# Editing a minibinder against ATP synthase subunit delta

The target is ATP synthase subunit delta from Alphaproteobacteria.

Target sequence: MIQTSETAQRYARALFELAQDKGDLATIHKDFRAFAALIKTSADLRKLLDSPAFSRDVKVSALAEIAKKAGYSPLFGKFLGTMATNGRANDILGAEFAFDQFYAKQRGVQRAIVRTAKEMTGAEKSRIESLLARVVGGDVELTSEVDPSLIGGIQLRLGSKLVDASVAKKLERMNTVMKGA

Starting binder: MSEEEKRELIRRLRAFFPGTTEEELLARQKRVFGLASDEEVYAFIKAQAGDSPVEFGLLAIVFELMEERLNQ

Co-folded model of the target and the binder:
């Protein structure tokens, strides 16, 4: 029975985007999952978050102590405080569900293969990975392969998409043109 | 291939090379990919990238890396 409100989704989206901008997604995801597990196993914590009997200040203070003791990143600690300050402490578990969905979508790592006739340098590989990440707007796992049958040039595949600027392909095109002429 | 289609192909590829003129990019493409004419460049771009924005990006990456290797 996992449901999330539009409010919880908006908070989760904001945290996701900020964590992405800071390069902290994995850390925030780890902390959020840990806190969600604590909510699920602690009746006292659920009561604190859900009960109107506790003031927002009490909730903020308690969450700050938990974040300190658990060693959560400052960004995640601030996020918990912000939700409590805005009267949304009861939406934190729903926000974790939404964040986890956003994180899982981002972690759908696209796979790319670069093929060359001779071994590619580590610097070239790192540069291609960076450029690919910019093109797809996400993480890319690049595998480099040596294929002497290419003769020269570069072949780059991303999923089902292929760019083939190999010498072998150029020669194949020349043969086709000559035969069709 | 119409002149309008040629203009669109080079415009889309040129988006990855800010500050580069169409004439400059065509010349660099010919040198890097060993193509004999502007017409061959347009045909090459269409064959590799078609209508796919991602494939234009892939082509730009391949071009940049091959150009770098030629300059070494």
């Amino acid at each position: 029975m996992i449901q999330t409100s539009e409010t919880a989704q908006r908070y989760a989206r904001a945290l996701f985007e900020l964590a992405q901008d800071k390069g902290d997604l994995a850390t925030i995801h780890k902390d959020f999952r840990a806190f969600a597990a604590l909510i699920k196993t602690s009746a006292d914590l659920r009561k604190l978050l859900d009960s109107p009997a506790f003031s927002r200040d009490v909730k903020v203070s308690a969450l700050a102590e938990i974040a300190k003791k658990a060693g959560y990143s400052p960004l995640f600690g601030k996020f918990l405080g912000t939700m409590a300050t805005n009267g949304r402490a009861n939406d934190i578990l729903g926000a974790e569900f939404a964040f986890d969905q956003f994180y899982a979508k981002q972690r759908g790592v696209q796979r790319a293969i670069v093929r060359t006739a001779k071994e590619m340098t580590g610097a070239e590989k790192s540069r291609i990975e960076s450029l690919l990440a910019r093109v797809v707007g996400g993480d890319v796992e690049l595998t480099s392969e040596v294929d002497p049958s290419l003769i020269g040039g570069i072949q780059l595949r991303l999923g089902s998409k292929l760019v083939d600027a190999s010498v072998a392909k150029k020669l194949e095109r020349m043969n086709t043109v000559m035969k069709g002429a | 291939m119409s002149e309008e289609e040629k203009r669109e192909l080079i415009r889309r590829l040129r988006a990855f090379f800010p500050g580069t003129t169409e004439e400059e990019l065509l010349a660099r493409q010919k040198r890097v990919f060993g193509l004999a004419s502007d017409e061959e460049v347009y045909a090459f771009i269409k064959a590799q990238a078609g209508d796919s924005p991602v494939e234009f990006g892939l082509l730009a990456i391949v071009f940049e890396l091959m150009e770098e290797r030629l300059n070494q």

All structures and binding effects described here are predicted by computation, not measured in a laboratory.

## 1. Positions 44 and 62

What happens when the binder takes Phe44 to Asn and Val62 to Met?

Prediction: The modelled interaction gets much weaker, with no reliable placement of the binder. Phe44 lay against target Ala165 and Arg173, and Val62 against Ile154, Leu156 and Val163. Lost aromatic surface or crowding could be responsible. The starting design remains the parent, the best so far.

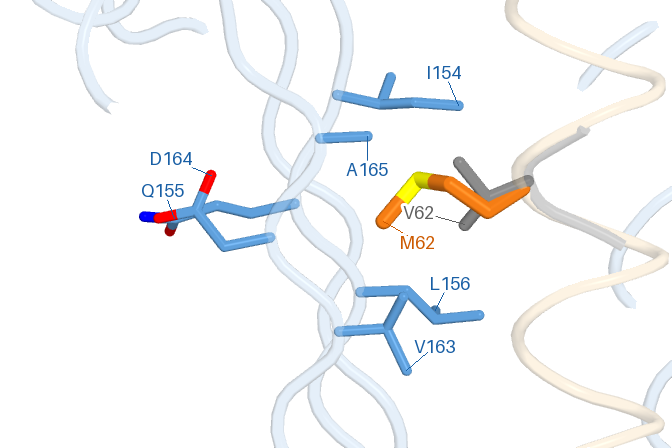
Val62 to Met near target Ile154, Leu156 and Val163, with the old side chain gray, the new orange and target residues blue. Throughout, dashed lines are the polar contacts of just the one model drawn; the text counts only contacts that most of the models share.

## 2. Position 55

What does Glu55 to Gly do?

Prediction: It strengthens the modelled interaction. Glu55, in the binder's fourth helix, rested against target Lys161 without a salt bridge; glycine only grazes Val163. The contacts do not explain the gain. This candidate becomes the parent.

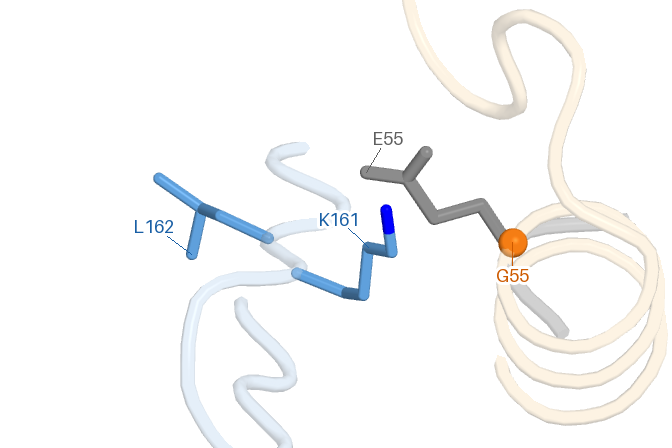
Glu55 to Gly beside target Lys161 and Leu162.

## 3. Position 62

How does Val62 to Ile fare?

Prediction: The modelled interaction weakens. Isoleucine meets the same target residues, Ile154, Leu156 and Val163, while binder Met66 loses target Ala165. The space may suit valine too closely to welcome another carbon. Val62 stays.

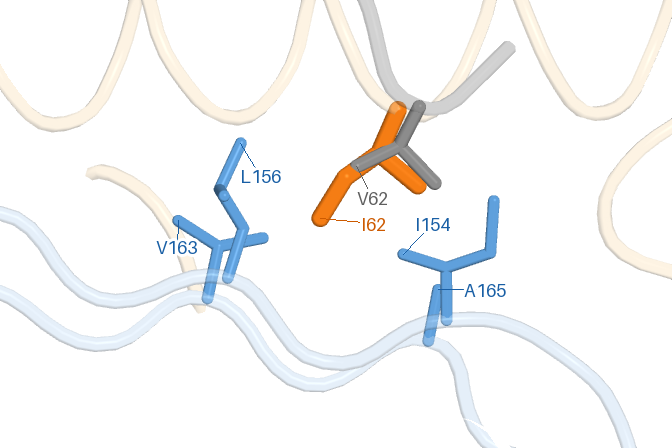
Val62 to Ile among target Ile154, Leu156 and Val163.

## 4. Positions 34 and 58

What follows from Gly34 to Glu with Leu58 to Met?

Prediction: The modelled interaction is about the same. Glu34, in a loop, gains a salt bridge and backbone hydrogen bond to target Lys170. Met58 keeps leucine's contacts and adds target Arg157. More contacts bring no clear benefit, and the parent stands.

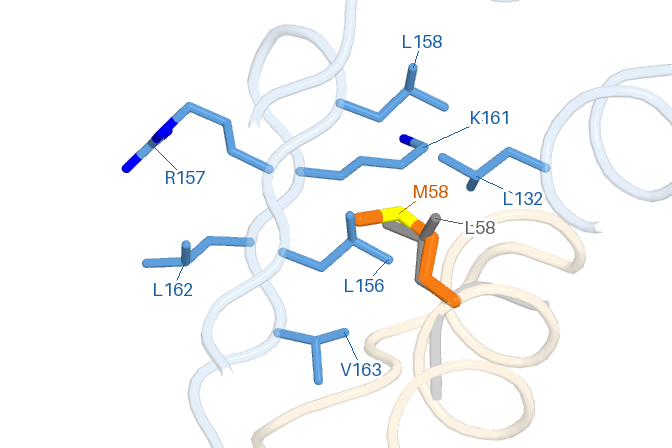
Leu58 to Met near target Leu156, Arg157, Leu158 and Val163.

## 5. Positions 48 and 64

And Gln48 to Met with Glu64 to Phe?

Prediction: Little changes in the modelled interaction. Met48 still lies against target Val163 and Asp164 but loses glutamine's hydrogen bond to the Asp164 backbone. Phe64 gives up the salt bridge to target Arg127. These polar links seem dispensable in this combination, but neither edit is kept.

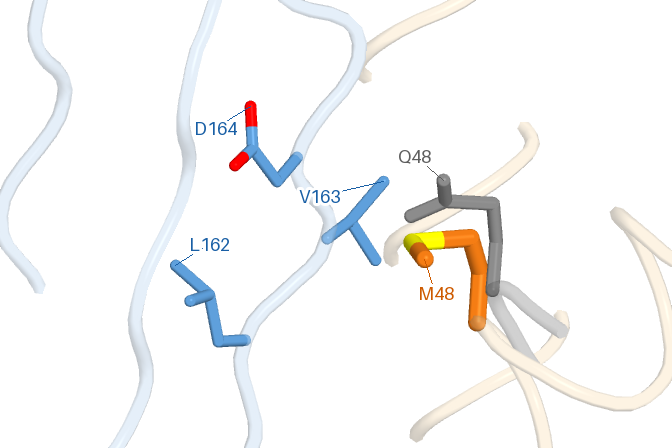
Q48's edit, Gln48 to Met, beside target Val163 and Asp164.

## 6. Positions 58 and 59

Where do Leu58 to Asn and Leu59 to Trp lead?

Prediction: To a far weaker modelled interaction and an uncertain binding position. Both leucines touched target Val163, and Leu58 also met Leu156, Leu158 and Lys161. Asparagine probably suits this greasy strand surface poorly, and tryptophan may crowd it. Both edits are dropped.

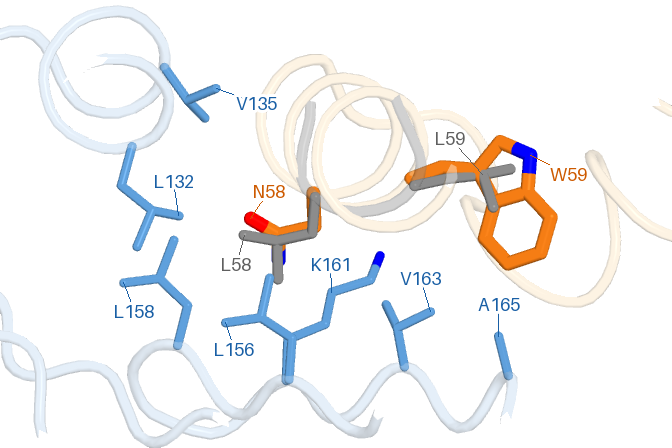
Leu58 to Asn and Leu59 to Trp near target Leu156, Leu158 and Val163.

## 7. Positions 61 and 65

What comes of Ile61 to Val with Leu65 to Phe?

Prediction: The modelled interaction gets stronger. Val61 keeps target Leu131, Leu132 and Leu156 and adds Val135. Phe65 extends beyond leucine's partners, target Ile128 and Ile154, to Met120, Glu124 and Arg127. The ring plausibly fills more space between helix and strand, though either edit may contribute. This is the new parent.

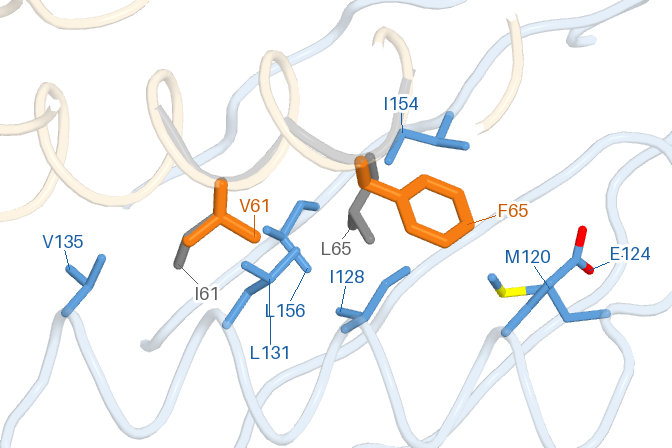
Ile61 to Val and Leu65 to Phe near target Met120, Ile128 and Leu131, with the old binder laid onto the new pose.

## 8. Positions 59 and 64

How does the parent respond to Leu59 to Met and Glu64 to Phe?

Prediction: Its modelled interaction gets weaker. Met59 retains target Val163, but Phe64 keeps only Leu131, losing salt bridges to target Arg127 and Arg134. Glutamate may matter more now than in candidate 5, or Met59 may carry the cost. The parent is retained.

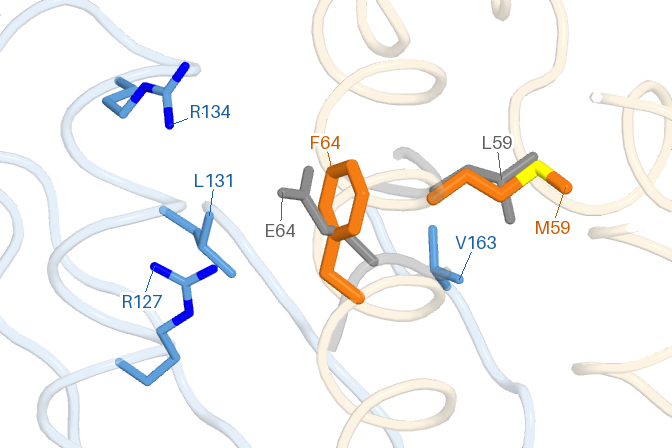
Leu59 to Met and Glu64 to Phe near target Val163, Arg127 and Arg134.

## 9. Positions 68 and 69

What about Glu68 to Ile with Arg69 to Val?

Prediction: The modelled interaction weakens sharply. Ile68 touches target Arg127 without glutamate's salt bridge, and Val69 loses arginine's bridge to target Glu124. This charged target helix appears to favor complementary charges, so the parent keeps both.

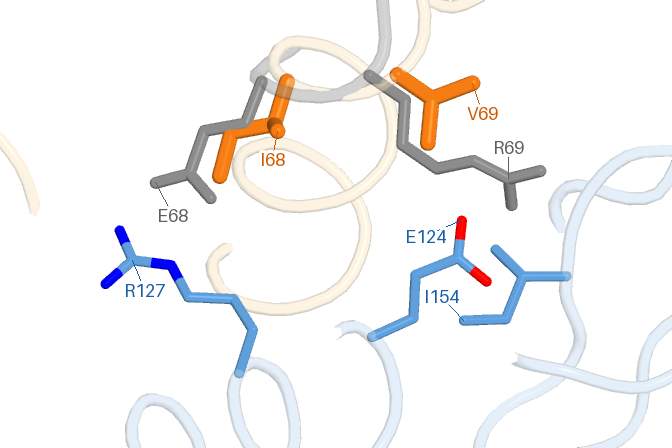
Glu68 to Ile and Arg69 to Val opposite target Glu124 and Arg127.

## 10. Positions 11 and 48

What results from Arg11 to Val and Gln48 to Lys?

Prediction: A much weaker modelled interaction. Lys48 still hydrogen-bonds to the target's Asp164 backbone but no longer nestles against that residue or Val163. Position 11 has no lasting target contact either way, though valine could unsettle the binder's first helix. Neither edit survives.

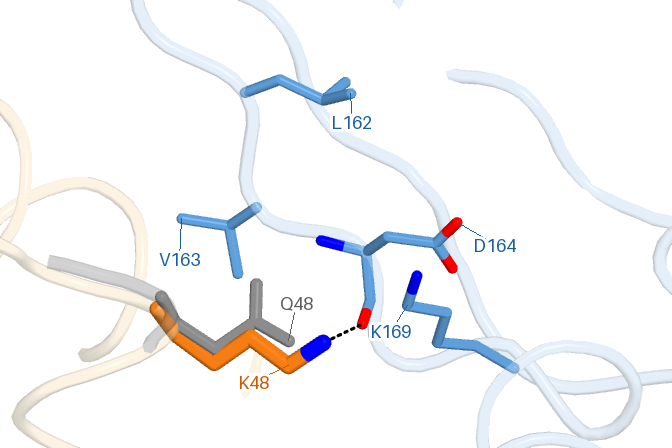
Gln48 to Lys near target Val163, Asp164 and Lys169.

## 11. Positions 57 and 65

How do Gly57 to Tyr and Phe65 to Met perform?

Prediction: The modelled interaction becomes far weaker. Where glycine merely brushed target Val135, Tyr57 lies against it and Leu131, hydrogen-bonding to the latter's backbone. However, Met65 loses target Met120 and Ile154, and binder Val61 loses Leu132 and Val135. Tyrosine may displace its neighbor while methionine underfills the ring's site. The parent stands.

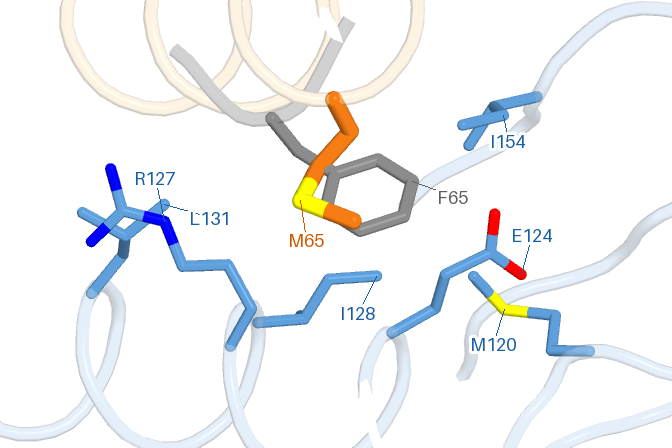
Phe65 to Met near target Met120, Ile128 and Ile154.

## 12. Positions 58 and 61

What is the effect of Leu58 to Met with Val61 to Ile?

Prediction: The modelled interaction grows stronger. Met58 adds target Arg157, and the restored Ile61 trades target Val135 for Ile128. Binder Phe65 also reaches target Thr116. Met58 brought no clear gain in candidate 4, so its value may depend on its neighbors, or isoleucine may be responsible. Both edits enter the parent.

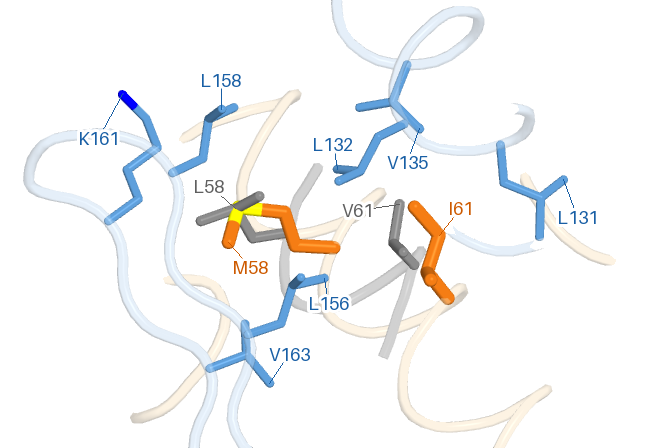
Leu58 to Met and Val61 to Ile near target Leu131, Leu132, Leu156 and Leu158.

## 13. Positions 33 and 65

What do Phe33 to Tyr and Phe65 to Leu bring?

Prediction: They weaken the modelled interaction. Tyr33 keeps target Ala165 and adds a backbone hydrogen bond to Lys170, but Leu65 loses target Thr116, Met120 and Glu124. This again suggests a preference for the ring at 65, without isolating it. Both phenylalanines stay.

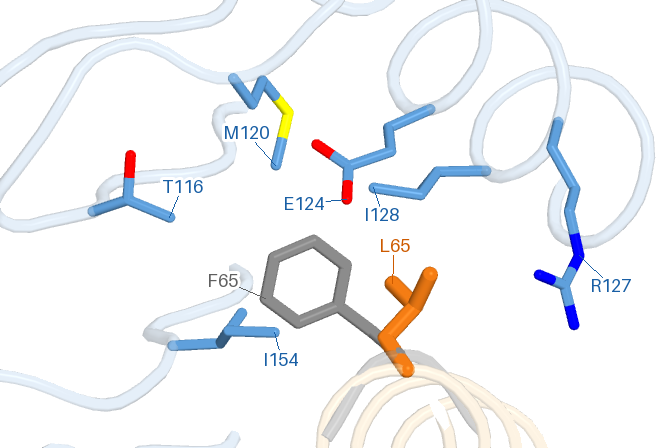
Phe65 to Leu near target Thr116, Met120, Ile128 and Ile154.

## 14. Positions 61 and 64

What happens with Ile61 to Asp and Glu64 to Phe?

Prediction: The modelled interaction is far weaker, and the binder's placement is doubtful. Ile61 sat among target Ile128, Leu131, Leu132 and Leu156, where burying a charge is probably costly. Glu64's bridge to target Arg127 is also removed. The candidate is discarded.

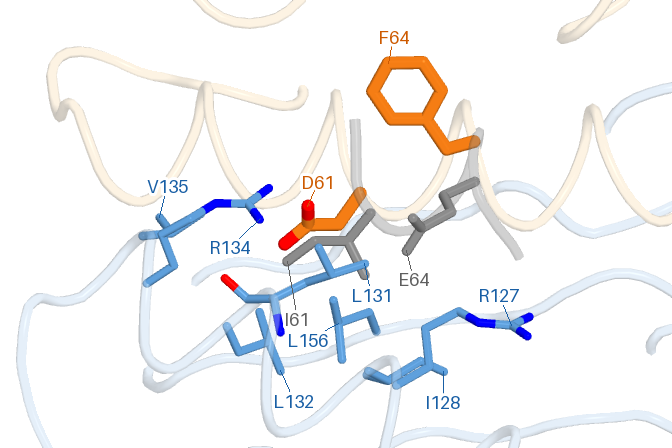
Ile61 to Asp and Glu64 to Phe near target Arg127, Ile128, Leu131 and Leu132.

## 15. Positions 32 and 64

How does Val32 to Ile with Glu64 to Lys turn out?

Prediction: The modelled interaction gets weaker. Neither residue at 32 holds a target contact. Lys64 loses the bridge to target Arg127 and may be repelled by it, although binder Glu68 now pairs with that arginine. The parent is unchanged.

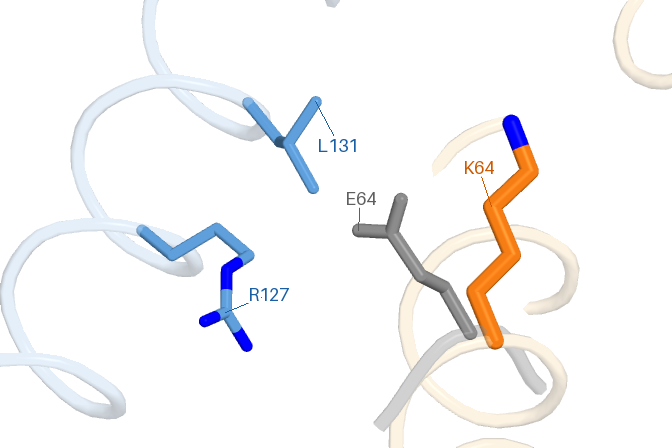
Glu64 to Lys near target Arg127 and Leu131.

## 16. Position 34

What does Gly34 to Trp do?

Prediction: It makes the modelled interaction weaker. Glycine hardly met target Lys170, whereas tryptophan rests on Val167 and Lys170 and forms a backbone hydrogen bond to the lysine. These contacts do not explain the loss; perhaps the loop accommodates such bulk poorly. Gly34 stays.

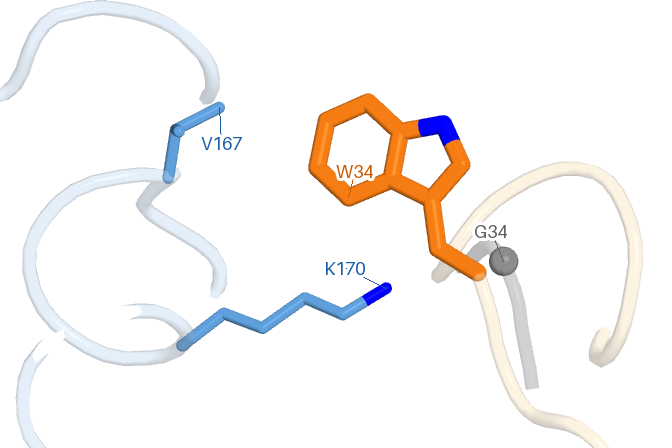
Gly34 to Trp beside target Val167 and Lys170.

## 17. Positions 59 and 61

What follows from Leu59 to Gln with Ile61 to Asn?

Prediction: The modelled interaction weakens greatly, leaving no trustworthy arrangement of the complex. Leu59 only skimmed target Val163, so the likelier cause is a polar amide replacing Ile61 amid the target's hydrophobic residues. Neither edit is kept.

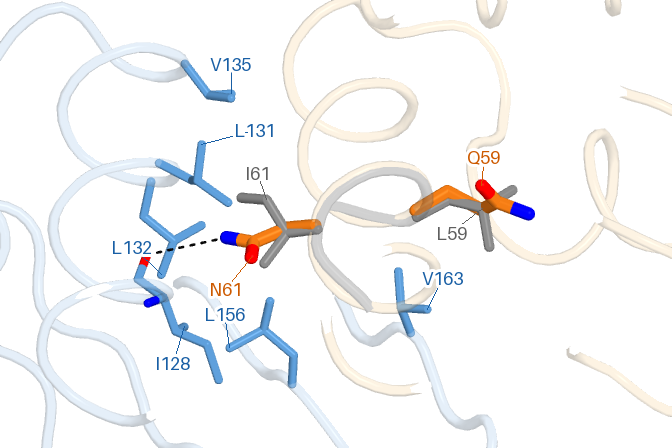
Leu59 to Gln and Ile61 to Asn near target Ile128, Leu131, Leu156 and Val163.

## What this target wants

Candidate 12 is the best overall, with a confidently predicted interface and a far stronger modelled interaction than the start. Its net edits are Glu55 to Gly, Leu58 to Met and Leu65 to Phe.

Final binder: MSEEEKRELIRRLRAFFPGTTEEELLARQKRVFGLASDEEVYAFIKAQAGDSPVGFGMLAIVFEFMEERLNQ

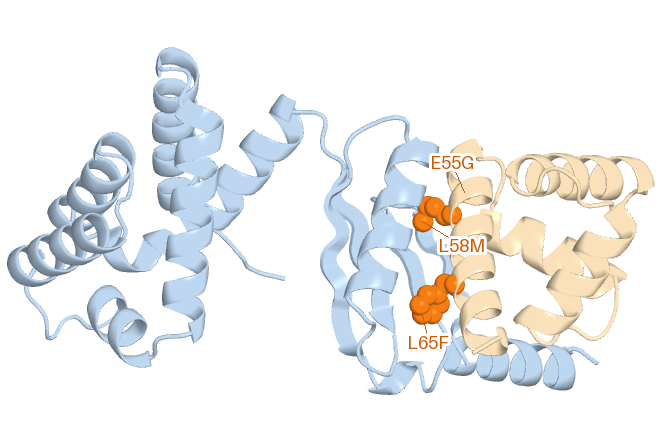
The final complex, with the target pale blue, the binder pale orange and side chains differing from the start as orange spheres.

The predictions favor a hydrophobic face on the binder's fourth helix: methionine or leucine at 58 against the target's strands, isoleucine or valine at 61 beside target Leu131 and Leu132, compact valine at 62, and phenylalanine at 65 reaching target Met120 and Ile154. Glycine is preferred to glutamate at 55.

Around this core, they favor keeping binder Glu64 and Glu68 near target Arg127, and Arg69 opposite target Glu124. Binder Phe33, Phe44 and Gln48 extend the interface to target Ala165, Arg173 and Asp164, respectively.

They disfavor larger side chains at 62 and tryptophan at 34. With less certainty, because the edits came in pairs, they also disfavor polar residues at 58 or 61, lysine at 48 or 64, and removing the charges at 68 and 69.